A histidine, the phosphoryl carrier in this protein family, sits where a loop meets a helix on the target, a phosphocarrier protein of the PTS system from Anaerostipes. The binder is a nanobody, numbered sequentially along its chain.

Target: MQKRKIIIPNRSGIHIRTAAELANLCENFACKVKICWSGQEFDGRSIMELLHARIRQGDEIIVETDGEEEEKAADQIEECIGCWR

Starting binder: EVQLVESGGGVVQPGGSLRLSCAASGFTISNSYWYWYRQAAGIERELIAAILKSDGTDYVDSVKGRFTISRDNSENTMYLQMNSLRAEDTGLYYCARFNEDSGGGDDDDATLSWGQGTLVTVSS

The predicted pose of the binder on its target:
């Protein structure tokens, strides 16, 4: 299991565009992907869960990847989020 | 420039089925994110189904197992198959997609294109 602390960098946070990009990226991995925020867990593959989380700029999330190629998945997710503008 | 036209709405009894269509024109998009939203009276427009570029789909819990989103890239059309309809499914249904020609650089540059909506009424 990998855990990565990431601060959401973009003005709109996780919204329709970034949720779709993240969910679409997560479809490439066989491992489980969880987004942890404020004591709650959200499925990284679920655009609906990501949107309803209402995660905003400056919020610190924990990305958890667990399974096949979990380290590569965590690296790619961290890079994806880091490029959000 | 992009136009989305919904069709297939109508009046149906509870337990019935409808198939909504969304035809896109004014662009050549075969692999895009597509969304269905609905709006009931007195409620804000709600995302209910999405289909990703990967063909992954997701649904709000209230329609899971009853609604199926799909697309036909050769016809530039998205569909929503609605089964086991309930009174609470009554509302105006919109298709939406991101503008394929979105400008880069800022989160707010991405814009959704919307259809005009098709009305679904579920009543006995």

At the start, the binder's CDR3 lies against the target's His15 and Arg17, while CDR1 and CDR2 cover the helices bearing Asn24 and Ile47. Every structure and every effect on binding here is a model's prediction, not a measurement. Each mutant is made from the working design and replaces it only by coming out ahead.

## Position 29

I29V shortens a CDR1 residue that has no lasting contact with the target. The mutant comes out ahead in the prediction and becomes the working design. Val29 makes no lasting contact either, so the interface does not explain the gain.

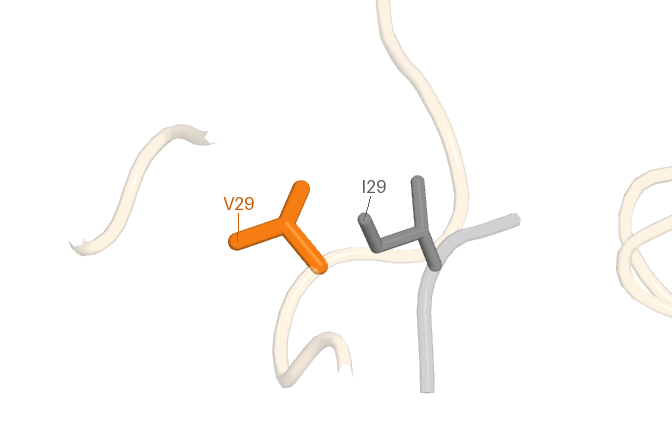
I29V, with the old side chain gray and the new one orange; target residues, blue elsewhere, are too distant to appear. The close-ups each come from a single predicted structure, whose polar contacts are dashed; the text follows the consensus of the predictions, so the two can differ.

## Position 33

Y33V removes a CDR1 ring that rests on the target's Ala20 and Asn24. The result is a poorer predicted binder. Valine only grazes Asn24 and Ile47, and the binder's Ser54 loses its backbone hydrogen bond to Asn24. Valine is probably too short to cover this helix.

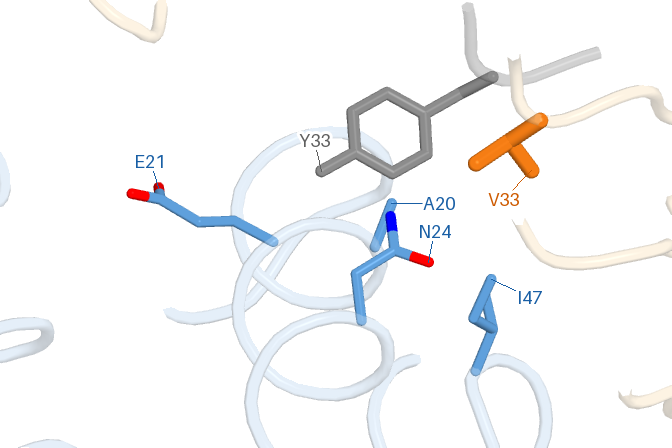
Y33V beside target Ala20, Glu21, Asn24 and Ile47.

## Positions 107, 109 and 112

D107H+D109N+L112V alters CDR3. Asp107 forms a salt bridge with target Arg17 and hydrogen bonds with Asn10 and His15; Asp109 has no steady partner, and Leu112 brushes target Ile16. By the model, the mutant is far less likely to bind. His107 touches only Arg17, through a hydrogen bond and packing. Losing the carboxylate's network is a plausible cause, though the edits are not separated.

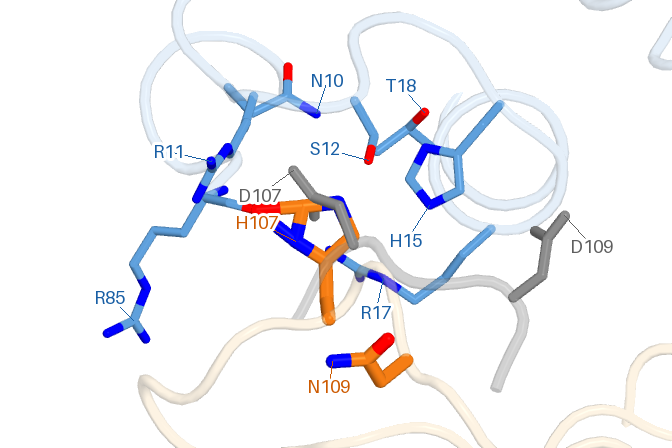
D107H+D109N near target Asn10, His15, Arg17 and Arg85.

## Positions 52 and 59

In L52V+Y59F, the outgoing CDR2 leucine lies on target Ala20, Ala23 and Asn24, and the tyrosine skims Met48. This mutant comes out behind in the prediction. Val52 meets target Asn24 and Ile47 but neither alanine, while Phe59 still skims Met48. Shorter reach at 52 may contribute.

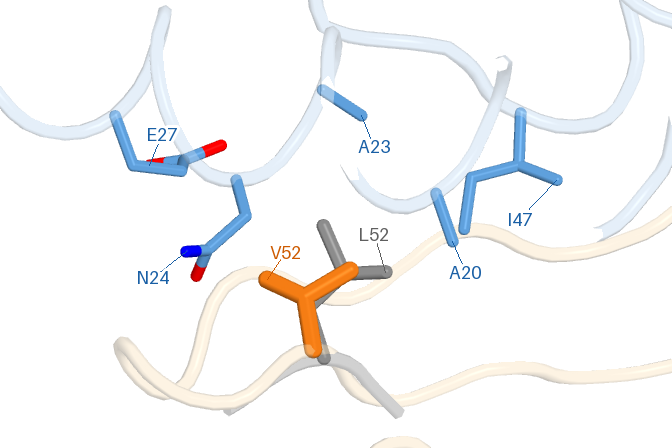
L52V among target Ala20, Ala23, Asn24 and Ile47.

## Positions 33, 56 and 105

Y33M+G56N+G105Y replaces the ring over target Ala20 and Asn24, along with glycines that graze Glu27 and Arg85, respectively. Predicted binding is far poorer. Asn56 gains a hydrogen bond to Glu27 and Tyr105 stays marginal, but the binder's Met33 and Leu52 both miss Asn24. Uncovering that asparagine may outweigh the new bond.

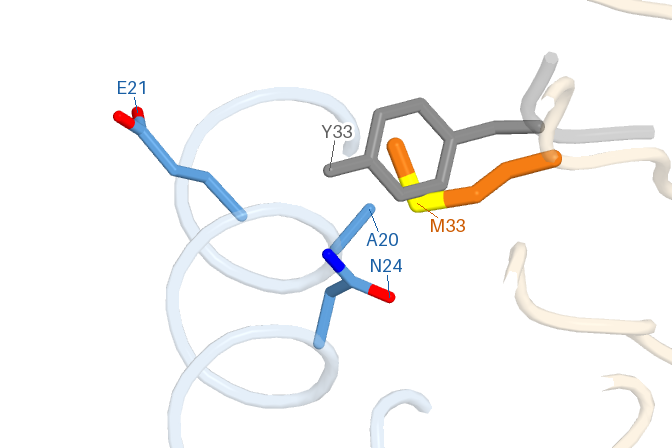
Y33M beside target Ala20, Glu21 and Asn24.

## Position 109

D109L makes a CDR3 aspartate with no steady target partner hydrophobic. The prediction is about level, and the edit is not kept. Leucine finds no partner either, suggesting that this charge matters little.

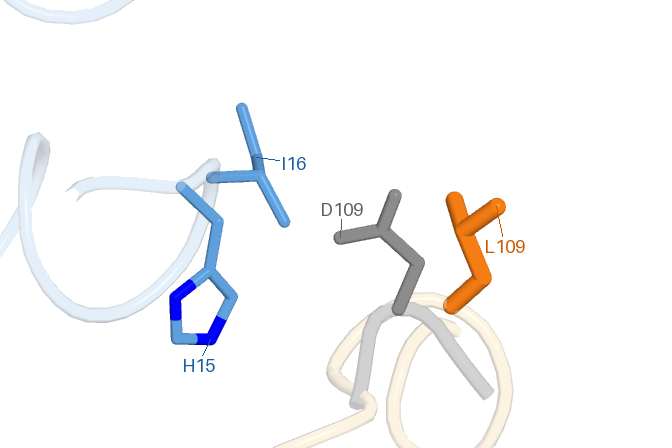
D109L near target His15 and Ile16.

## Positions 109 and 112

D109E+L112Y lengthens the same aspartate and enlarges the leucine that brushes target Ile16. The mutant falls far behind in the prediction. Tyr112 now packs against Ile16, Glu109 remains unengaged, and the binder's Asp107 leaves target Arg85. The ring may displace the loop, but the contacts hardly explain so large a loss.

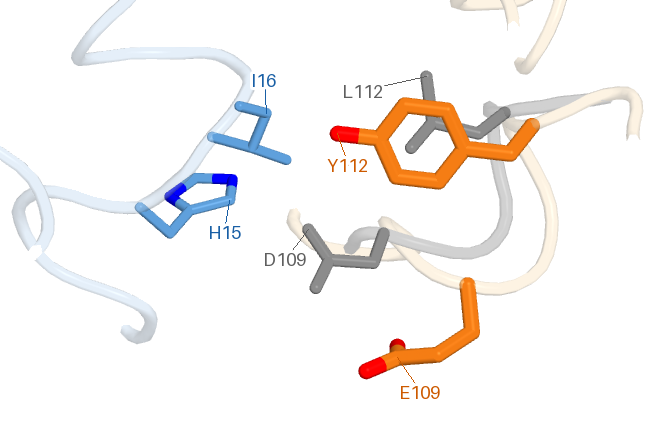
D109E+L112Y near target His15 and Ile16.

## Positions 31 and 54

N31D+S54T changes a CDR1 residue off the interface and a CDR2 serine that hydrogen-bonds to target Asn24 through both backbone and side chain. The model finds this mutant less likely to bind. Thr54 keeps the backbone bond but loses the other, and Asp31 stays out of contact. Threonine's methyl group may turn the hydroxyl away.

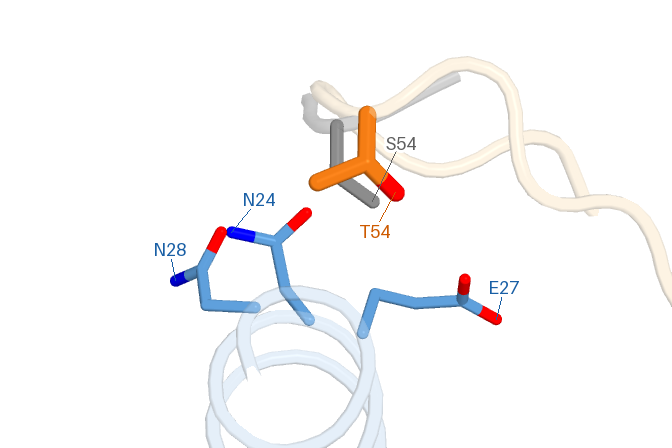
S54T beside target Asn24, Glu27 and Asn28.

## Positions 35, 52 and 107

Y35S+L52Y+D107L replaces a tyrosine on target Ile16, the leucine on Ala20, Ala23 and Asn24, and the aspartate paired with Arg17. It is a far poorer predicted binder. The model cannot place it reliably, so its contacts are unknown. Disturbing all three CDRs may leave too little to orient it.

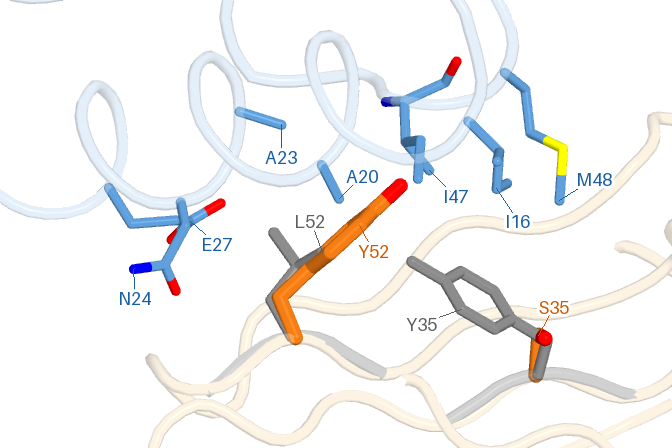
Y35S+L52Y, with the mutant laid onto the working design's pose, near target Ile16, Ala20, Asn24 and Ile47.

## Position 52

L52Q puts an amide in place of the leucine covering target Ala20, Ala23 and Asn24. Binding becomes far less likely, by the model, and no dependable pose emerges. A polar group is probably costly to bury against alanine methyls, which offer no hydrogen bonds.

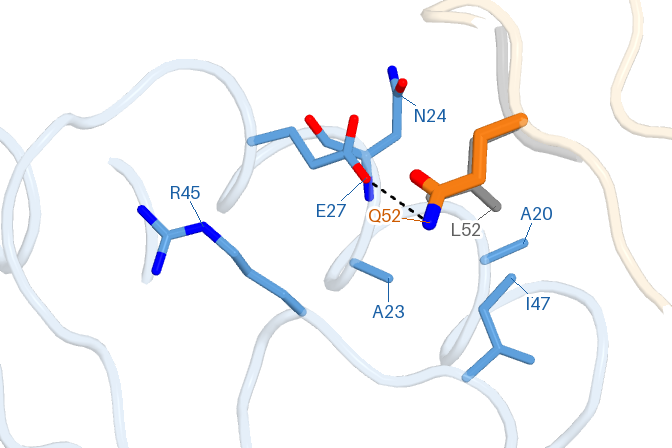
L52Q among target Ala20, Ala23, Asn24 and Ile47.

## Positions 103 to 105

G103P+G104D+G105S rewrites a run of CDR3 glycines, of which only Gly105 even grazes the target, at Arg85. The mutant is a better predicted binder and becomes the working design. The backbone of Pro103 hydrogen-bonds to target Arg17, Asp104 and Ser105 touch lightly, and the binder's Asp106 gains hydrogen bonds to target Ser12. Together the edits may stiffen the loop, lowering the cost of ordering it.

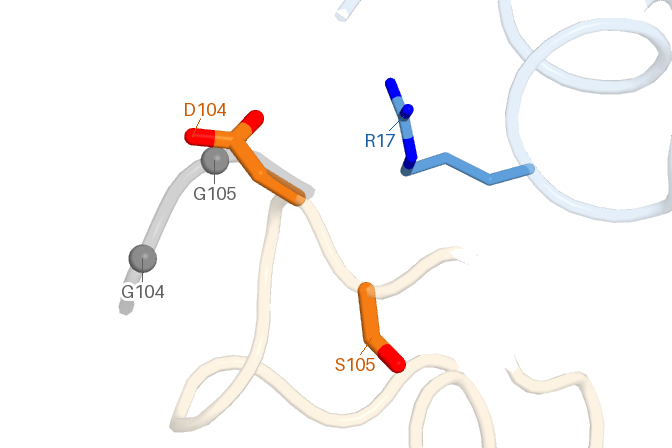
G104D+G105S beside target Arg17, with the old binder laid onto the new pose.

## Positions 34 and 98

W34L+F98L trims two aromatics: Trp34 has no steady target contact, and Phe98 leans on target Arg17. The pair comes out ahead in the prediction and is carried forward. Leu34 remains off the interface and Leu98 still meets Arg17. New hydrogen bonds join the binder's Tyr33, Ser102 and Asp104 to target Asn24, Arg17 and Asn10, respectively, so smaller side chains may let the loops resettle.

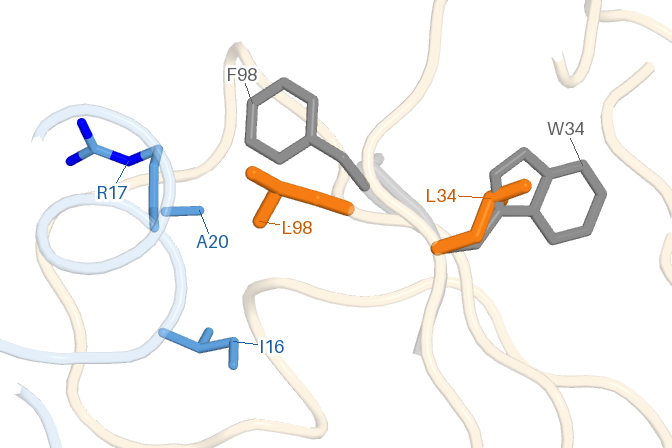
W34L+F98L near target Ile16, Arg17 and Ala20.

## Position 56

G56Y adds a ring where a CDR2 glycine skims target Glu27. By the model, the mutant is less likely to bind. Tyr56 packs against target Glu27 and Arg45, so lost contacts are not the explanation. The turn may favor glycine, or the ring may shield these charges from water.

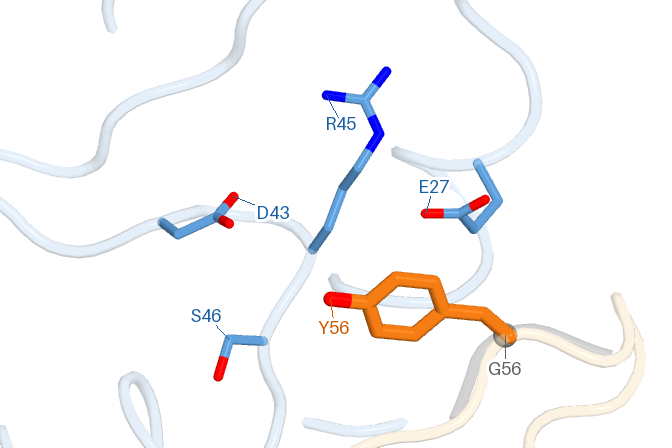
G56Y beside target Glu27, Asp43, Arg45 and Ser46.

## Position 55

D55G removes a CDR2 side chain with no lasting target contact. Predicted binding is essentially unchanged, and the working design keeps Asp55. Glycine is equally unengaged, which suggests a tolerant position.

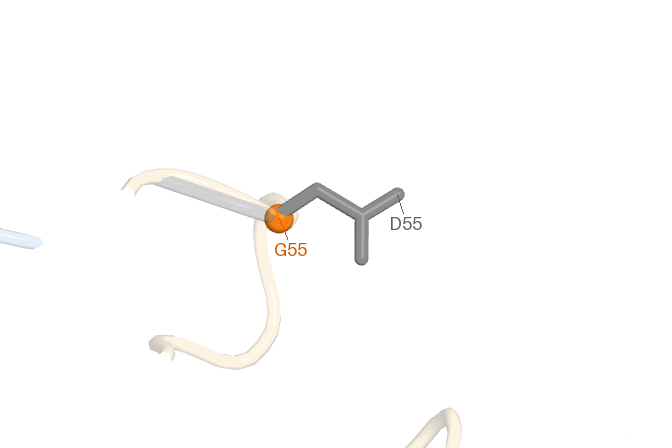
D55G, with no target residue near enough to draw.

## Positions 35, 105 and 112

Y35Q+S105Y+L112V changes the tyrosine on target Ile16 and Ile47, the serine whose backbone bonds to His15, and the leucine now seated on Ile16. The prediction puts this mutant behind. Tyr105 keeps the backbone bond and adds packing and a hydrogen bond to target Glu21, but Gln35 and Val112 lose contact. Those gains apparently cannot repay the lost hydrophobic cover.

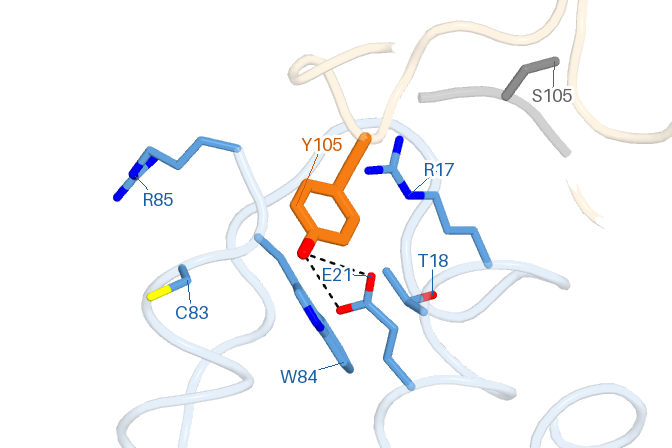
S105Y near target Arg17, Thr18, Glu21 and Trp84, with the old binder laid onto the new pose.

## Positions 52, 59 and 100

L52V+Y59L+E100D shortens the leucine on target Ala23 and Asn24, plus residues that brush Met48 and Arg17. The mutant draws roughly level in the prediction and is not kept. Val52 again meets target Asn24 and Ile47, Leu59 stays marginal, and Asp100 loses touch. Valine thus seems tolerable at 52 in some settings.

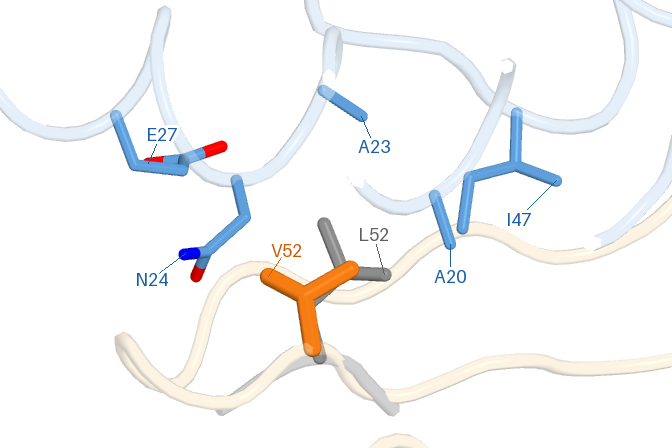
L52V among target Ala23, Asn24, Glu27 and Ile47.

## Positions 33, 105 and 112

Y33V+S105D+L112K replaces the tyrosine now hydrogen-bonded to target Asn24, the serine at His15 and the leucine on Ile16. The result is a far poorer predicted binder. Val33 makes only glancing contact, Asp105 shifts to target Arg11, and Lys112 leaves Ile16. The binder's Ser54 also loses its hydrogen bonds to Asn24, so several losses probably add up.

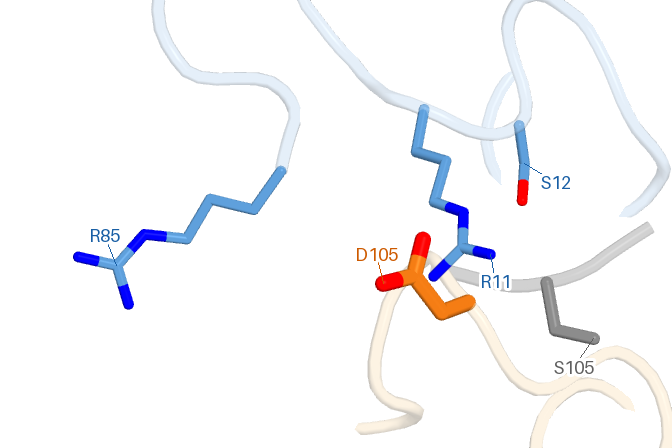
S105D near target Arg11, Ser12 and Arg85.

## What the target favors

The best design carries I29V+W34L+F98L+G103P+G104D+G105S. It is a far better predicted binder than the start, with a confidently modelled interface.

Final binder: EVQLVESGGGVVQPGGSLRLSCAASGFTVSNSYLYWYRQAAGIERELIAAILKSDGTDYVDSVKGRFTISRDNSENTMYLQMNSLRAEDTGLYYCARLNEDSPDSDDDDATLSWGQGTLVTVSS

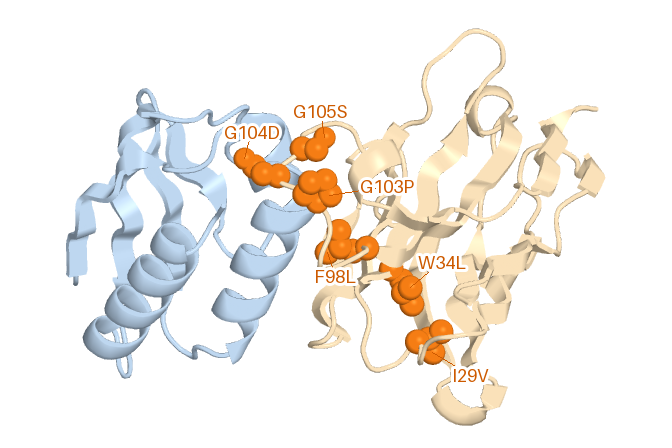
The final complex, with the target pale blue, the binder pale orange and side chains that differ from the start as orange spheres.

The predictions favor surrounding the target's Asn24 with a tyrosine at binder position 33, an aliphatic side chain such as leucine at 52, and a serine at 54. The binder's Tyr35 and Leu112 give hydrophobic cover to target Ile16. Its Asp58 hydrogen-bonds to target Ser46 and the backbone of Ile47 and Met48, and its Leu47 and Val60 lie against Met48, although those three positions go untested.

In CDR3, the predictions favor fewer glycines and an aspartate facing the target's loop from Asn10 to His15, a role held first by Asp107 and finally by Asp104. Leucines at binder positions 34 and 98 are favored as a pair.

They disfavor valine at 33, glutamine at 52 and tyrosine at 56. Every mutant that replaces Leu112 also falls behind, though always alongside other edits. Added bulk is a poor guide here: each mutant that introduces a tyrosine is a poorer predicted binder, even when the ring makes new contacts.